Biochemist: The target is a bacterial nucleotidyl transferase of the AbiEii/AbiGii toxin family, possibly a single domain of it, and the binder is a 63-residue minibinder.

Target sequence: MRGSLFPPERRILTPKARSAFELSVECRTLAEPELYAGKFCAALDRQHPRDLFDVLLFFRQEILDDTLRKAFIVYLICNDRPLVELLNPGLIDTRPVFETEFRDMAFVAVTCEELEEARKTLIARIAQDLTLAERQFLLSVKEGKPQWDLLGLEGVQNLPAVQWKLLNIGRMAPAKHRQAVQKLRDYLGV

Starting binder: SYIEQYKEIYEEAEKEAKERGVSQSKIDAAKSTYEIFVEVLGDDSSEEEVEDFKELVDFTINQ

Folding the sequences together gives this model.
Amino acid sequence: MRGSLFPPERRILTPKARSAFELSVECRTLAEPELYAGKFCAALDRQHPRDLFDVLLFFRQEILDDTLRKAFIVYLICNDRPLVELLNPGLIDTRPVFETEFRDMAFVAVTCEELEEARKTLIARIAQDLTLAERQFLLSVKEGKPQWDLLGLEGVQNLPAVQWKLLNIGRMAPAKHRQAVQKLRDYLGV
Amino acid sequence: SYIEQYKEIYEEAEKEAKERGVSQSKIDAAKSTYEIFVEVLGDDSSEEEVEDFKELVDFTINQ
Repeated sequence: MRGSLFPPERRILTPKARSAFELSVECRTLAEPELYAGKFCAALDRQHPRDLFDVLLFFRQEILDDTLRKAFIVYLICNDRPLVELLNPGLIDTRPVFETEFRDMAFVAVTCEELEEARKTLIARIAQDLTLAERQFLLSVKEGKPQWDLLGLEGVQNLPAVQWKLLNIGRMAPAKHRQAVQKLRDYLGV
Repeated sequence: SYIEQYKEIYEEAEKEAKERGVSQSKIDAAKSTYEIFVEVLGDDSSEEEVEDFKELVDFTINQ
């Protein structure tokens, strides 16, 4: 009998279960600065011109403070994507989507270059602002042994999305897991 | 019903966890998962969501 050609990867939650987890996170993080935490995570995930426009507007008017940064960390560890892919994403060329889907819908004239600069600013400011404790926390999550006291927020371990992410990390093949941990460690400098 | 399935799965897991001396923190996390599946999905579920629920609760109490 031939072996399977479909590698066992982490399970993807059903759309209904994912929706339930998203509502749980939103209910916990409904303060105004925490609404931007979700927008930042979405922008890093899909890099759509609409998301990047929200980021651009944020940096014109707001400060990335400790509260928002911690909320962003919660959104990171609730996301299906690997942490390092959100924190240090491969940059998607935004121009095709900008020209076809966004350009005519903007309230204000904005260029694709401004949106890509907003993305660059977001990535850089998160990298600058993460504290040592927060970097150590993120690594501990990827190691599958989260050190919750380093985050300083109550109840985050009880979020189903967090538990689902930890389950998937624990299911990684050992060699892949070690590589993923090392990649995140290299990015974080810890 | 799916709500009854979620309840039965959770109550079995809670009983097993208490018998094994699993920390209350882990039991509370499993209860949070149960409450969310019931409140948000309820009987608008499928066998796939029940399987997702089983796996998550089992992981939570055994980690």

Where do they meet?

Structural biologist: The binder's second and third helices lie against the target's loop at R11 to T14 and its helical stretches at K16 to S24 and Q157 to R171. All structures and outcomes here are computed, with each effect read from a predicted interface and none confirmed by experiment.

Biochemist: The first step is I36F. In the binder's second helix, I36 rests on the target's A20, S24 and P160.

Structural biologist: It ranks level with the start, which remains the current lead. F36 keeps S24 and P160 but loses A20, so the ring seems to fit without adding anything.

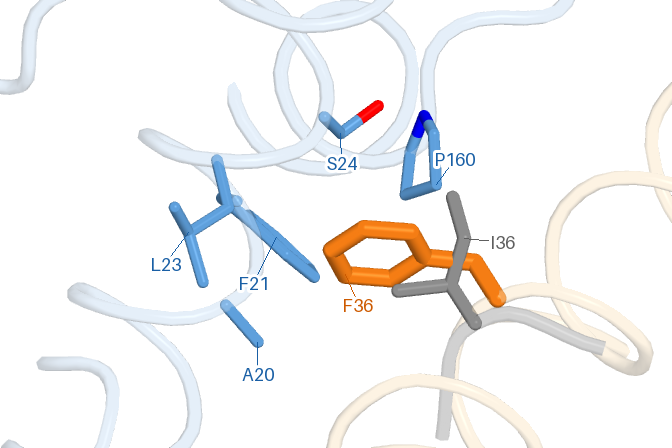
Binder mutation I36F near target A20, F21, L23, S24 and P160, with the old side chain gray, the new one orange and target residues blue. Each close-up shows one of several predicted models, with close polar atoms joined by dashes; some don't hold up in repeat predictions, and the text doesn't count them.

Biochemist: What about L56F? That third-helix leucine nestles among the target's F21, P160, Q163 and W164.

Structural biologist: The modelled interface deteriorates, and no reliable placement emerges, so L56 stays. A rigid ring is probably too bulky for such enclosed surroundings.

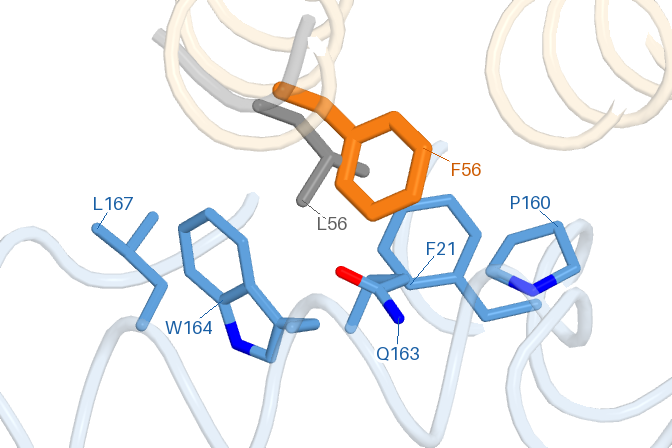
Binder mutation L56F with target F21, P160, Q163, W164 and L167.

Biochemist: L41I changes a second-helix residue that leans on the target's K16.

Structural biologist: It ranks lower and is dropped. The binder's position becomes uncertain. Isoleucine is equally hydrophobic but branches nearer the backbone, which suggests that leucine's particular shape matters.

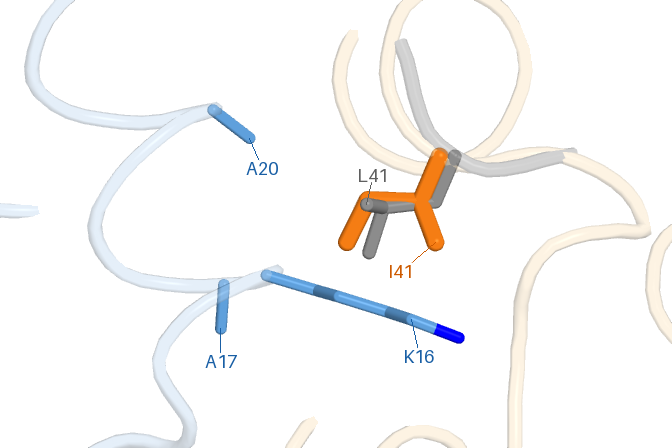
Binder mutation L41I, laid onto the earlier pose, with target K16, A17 and A20.

Biochemist: And Q63E, at the binder's tail, where the glutamine hydrogen bonds to the target's Q163?

Structural biologist: That scores below the current lead, without a dependable pose, so Q63 is kept. Glutamate adds a charge and cannot donate a hydrogen bond, and either might hurt.

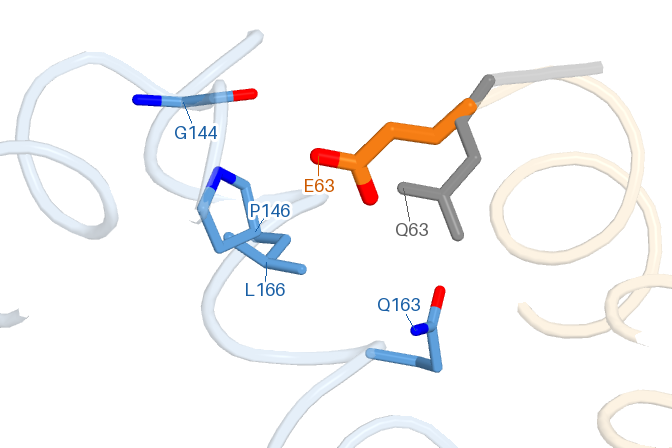
Binder mutation Q63E, laid onto the earlier pose, with target G144, P146, Q163 and L166.

Biochemist: T60V alters a third-helix threonine that only grazes the target's Q163.

Structural biologist: It underperforms in silico and is set aside, with no convincing arrangement of the chains. Valine is similar in size but lacks the hydroxyl, which may be useful beside a glutamine.

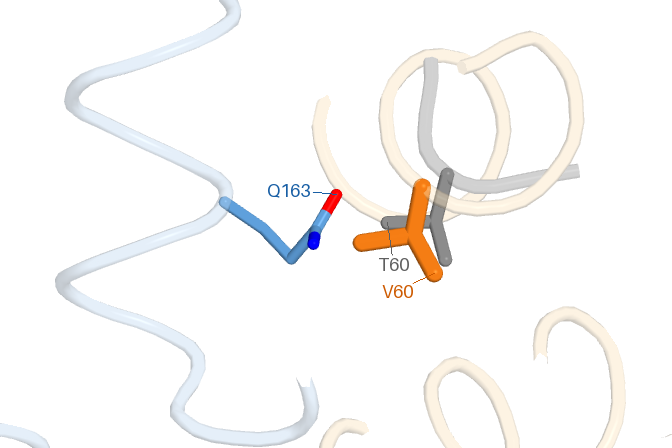
Binder mutation T60V, laid onto the earlier pose, with target Q163.

Biochemist: How does F37M fare? The ring, on the second helix, lies against the target's A17 and F21.

Structural biologist: The modelled interface improves, making this the current lead. M37 only brushes F21, so the contacts don't explain the gain. Perhaps a flexible side chain lets its neighbours settle.

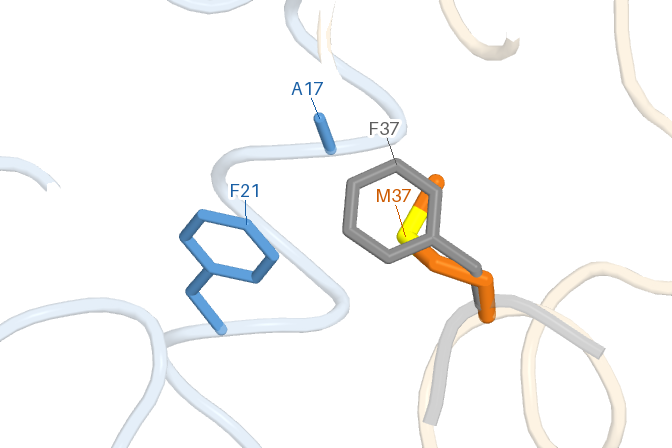
Binder mutation F37M with target A17 and F21.

Biochemist: Next is D52H/Q63S. The binder's D52, on the third helix, hydrogen bonds to the backbone of target T14 and touches W164, while Q63 bonds to target Q163.

Structural biologist: The pair ranks far worse and is discarded. No trustworthy pose remains. Histidine may crowd the target's loop, or serine may be too short to reach Q163, but the effects can't be separated.

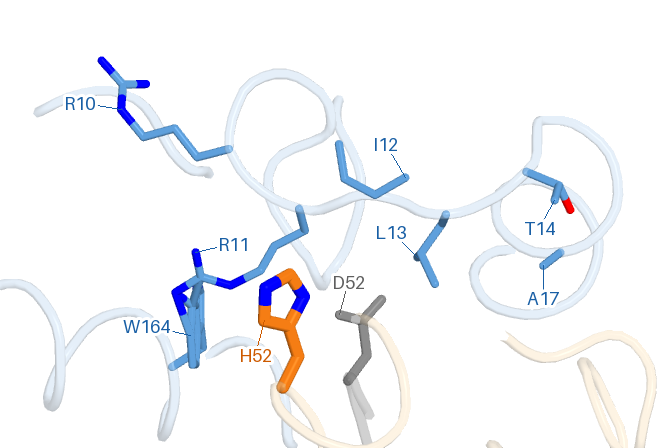
Binder mutation D52H with target R10, R11, I12, L13, T14, A17 and W164.

Biochemist: A29N enlarges a second-helix alanine that sits against the target's N158.

Structural biologist: It scores far below the current lead, and the binder has no clear placement, so alanine stays. Space may be tight there, and asparagine also suits a helix less well.

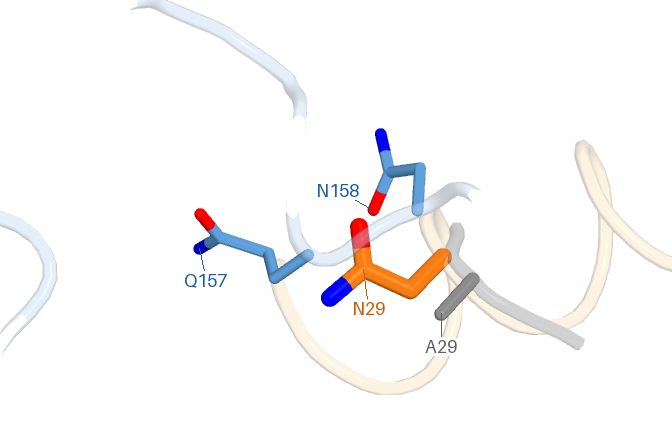
Binder mutation A29N, laid onto the earlier pose, with target Q157 and N158.

Biochemist: What of E48L? That glutamate, early in the third helix, has only a glancing contact with the target's T14.

Structural biologist: The modelled interface deteriorates sharply, leaving the pose unresolved, and E48 is retained. So light a contact doesn't account for that. The glutamate might help through its charge or by stabilizing the start of its helix.

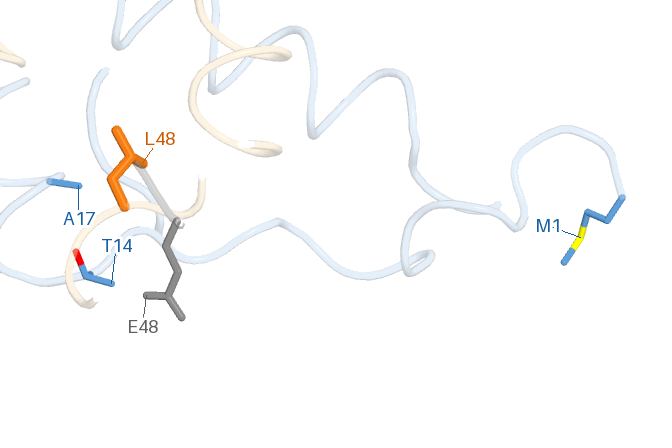
Binder mutation E48L with target M1, T14 and A17.

Biochemist: D52S returns to the aspartate that meets the target's T14 backbone and W164.

Structural biologist: It outperforms the current lead in silico and replaces it. S52 keeps the W164 contact but gives up the backbone hydrogen bond. A small, neutral residue may be easier to bury beside tryptophan.

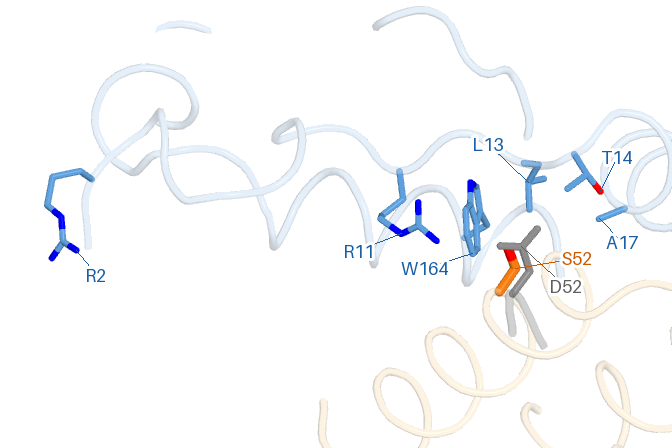
Binder mutation D52S with target R2, R11, L13, T14, A17 and W164.

Biochemist: Then V40K/E49D. On the second helix, V40 contacts the target's A20 and L23. On the third, E49 hydrogen bonds to target T14 and lies against T14 and K16.

Structural biologist: Together they rank higher, and both are carried forward. K40 still covers A20 and L23, presumably with its hydrocarbon stem, and D49 holds T14 while letting go of K16. The binder's M37 now sits properly against target F21, and its L41 reaches A17. The fit may be closer, though neither mutation can be credited alone.

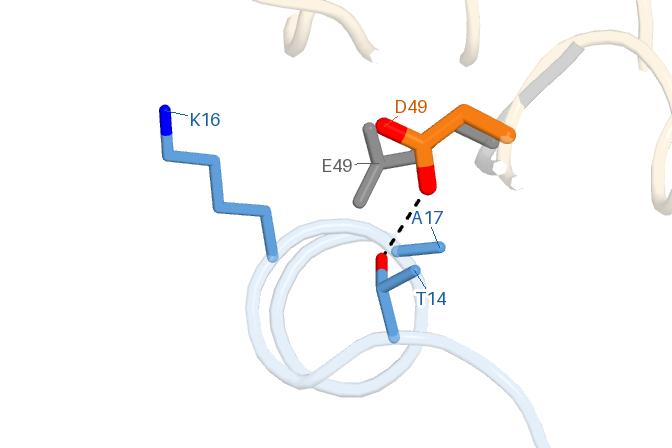
Binder mutation E49D with target T14, K16 and A17.

Biochemist: How about L41M/E48N? The binder's L41 now touches the target's K16 and A17, and E48 rests on T14.

Structural biologist: This ranks worse, so neither is adopted. M41 keeps both partners and N48 adds target F6 alongside T14, but the binder's E55 loses target L167. That loss may contribute, though which mutation causes it is unclear.

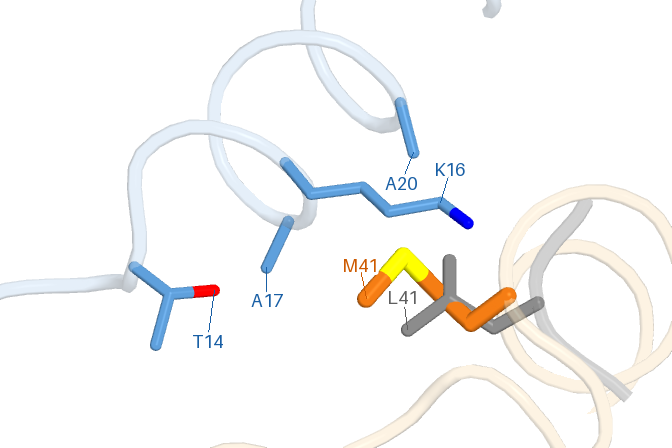
Binder mutation L41M with target T14, K16, A17 and A20.

Biochemist: I36V shortens the isoleucine lying on the target's A20, S24 and P160.

Structural biologist: It scores above the current lead and takes over. V36 trades S24 for F21, keeping A20 and P160, and the binder's A29 gains target Q163. Phenylalanine was tolerated here earlier, so size is no strict barrier, but valine may let the helix sit closer to the hydrophobic patch.

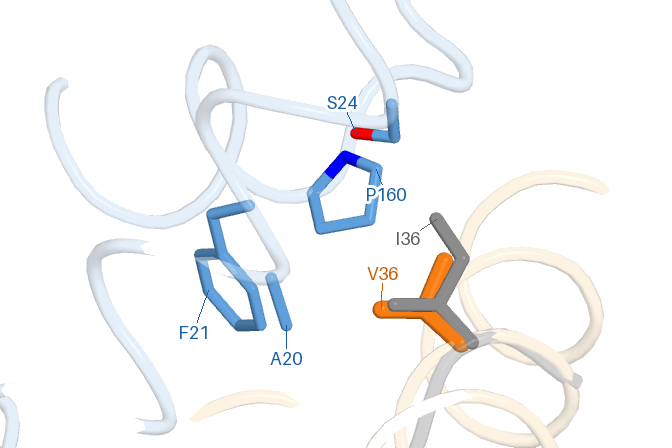
Binder mutation I36V with target A20, F21, S24 and P160.

Biochemist: And T33W, where the second-helix threonine meets the target's P160?

Structural biologist: It ranks much lower, with no credible pose, and T33 stays. Tryptophan can stack well on proline, but here it probably has no room between the chains.

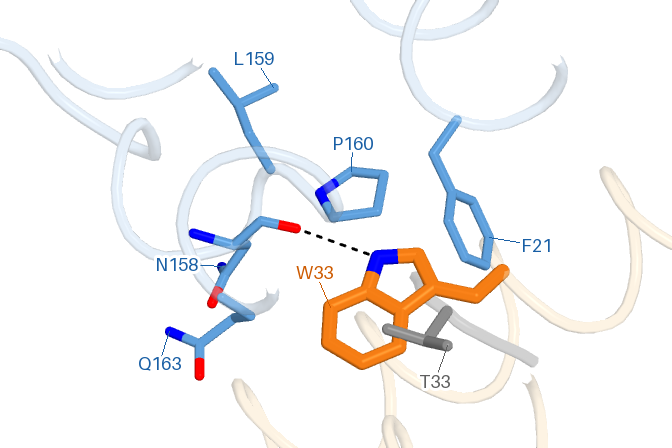
Binder mutation T33W with target F21, N158, L159, P160 and Q163.

Biochemist: L41F puts a ring in place of the leucine on the target's K16 and A17.

Structural biologist: It underperforms heavily in silico and is rejected. The binder shifts, with F41 against target R2. Its S25 and K40 gain hydrogen bonds to target N158 and the S4 backbone, and its S32 moves from N158 to P160. Meanwhile binder A29 loses Q163 and V36 loses A20. The ring apparently cannot fill leucine's place, and the new contacts don't compensate.

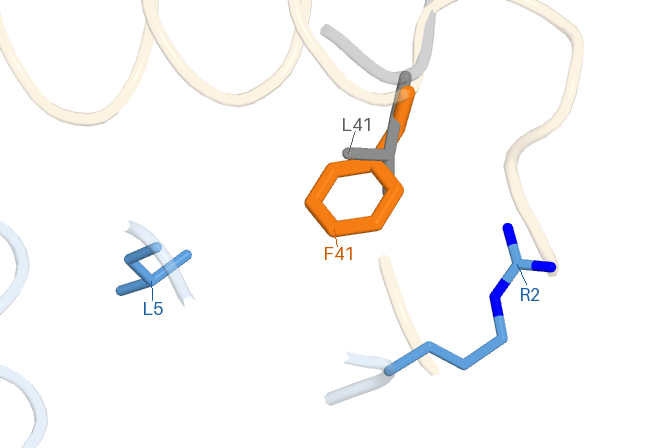
Binder mutation L41F, with the old binder laid onto the new pose, near target R2 and L5.

Biochemist: What does V36T/L41K do? The binder's V36 contacts target A20, F21 and P160, and L41 contacts K16 and A17.

Structural biologist: The modelled interface deteriorates greatly, so the current lead stands. The pose moves toward the target's N-terminus, where binder T36 and L56 meet F6, M37 and S52 meet L5, and K41 just skims L5. The binder's contacts from A29 to Q163, S32 to N158 and M37 to F21 disappear. Both mutations add polarity and K41 risks repelling target K16, so either could be responsible.

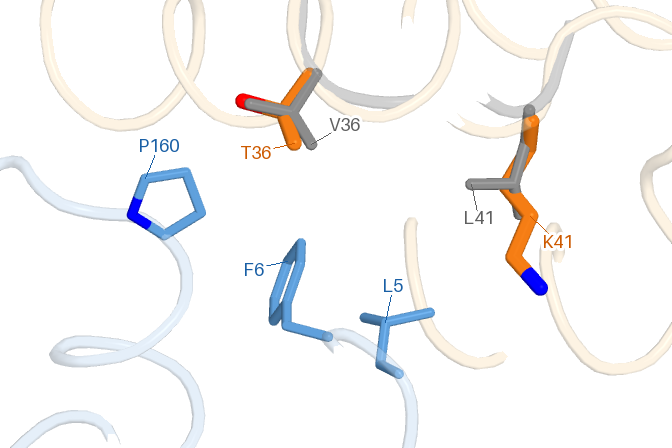
Binder mutations V36T/L41K, with the old binder laid onto the new pose, near target L5, F6 and P160.

Biochemist: Now A29G/E55P. The binder's A29 touches target Q163. Its E55, in the third helix, lies along target R11 and L167 and forms salt bridges with R11 and R171.

Structural biologist: That ranks far lower, gives no reliable complex and is not kept. Proline removes the charge and tends to break a helix, while glycine loosens one. Either or both could be the cause.

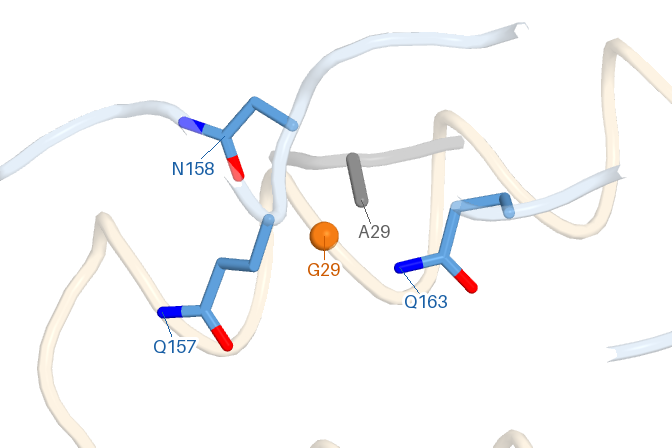
Binder mutation A29G with target Q157, N158 and Q163.

Biochemist: Which design is best overall?

Structural biologist: The one carrying I36V/F37M/V40K/E49D/D52S. It ranks far better than the start, and its interface is predicted with confidence.

Final binder: SYIEQYKEIYEEAEKEAKERGVSQSKIDAAKSTYEVMVEKLGDDSSEEDVESFKELVDFTINQ

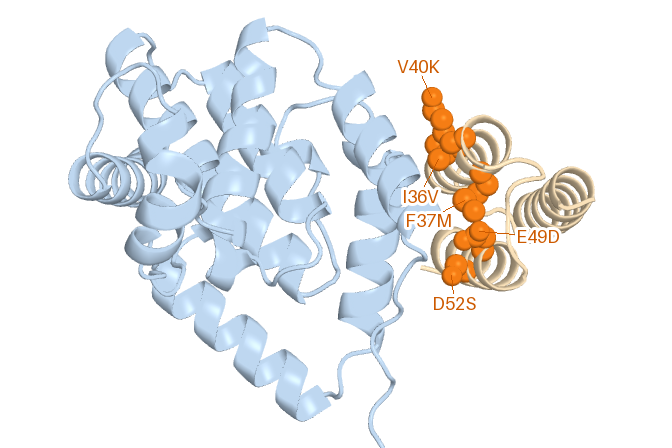
The final complex, with the target pale blue, the binder pale orange and side chains that differ from the start as orange spheres.

Biochemist: So what does this target want from a binder?

Structural biologist: The predictions favor modestly sized hydrophobic side chains at the centre. Binder V36, M37 and L56 gather around target F21, with V36 also on P160 and L56 on W164. Binder L41 covers K16 and A17, K40 lies over A20 and L23, and F59 covers L166 and L167. Small residues suit binder positions 29, 33 and 52, where serine ends up touching target W164 and hydrogen bonding to R11.

Around that centre, the predicted interface uses acids: binder D44 for target K16, E55 for R11 and R171, and E48 and D49 beside T14. Neutral polar groups supply further hydrogen bonds, from binder T60 and Q63 to target Q163 and from S25 to Q157.

The predictions argue against added bulk at binder positions 29, 33 and 56, against losing T60's hydroxyl or Q63's amide, and against leucine at 48. Every design that replaces L41 ranks lower, as does the one putting glycine and proline into the contact helices.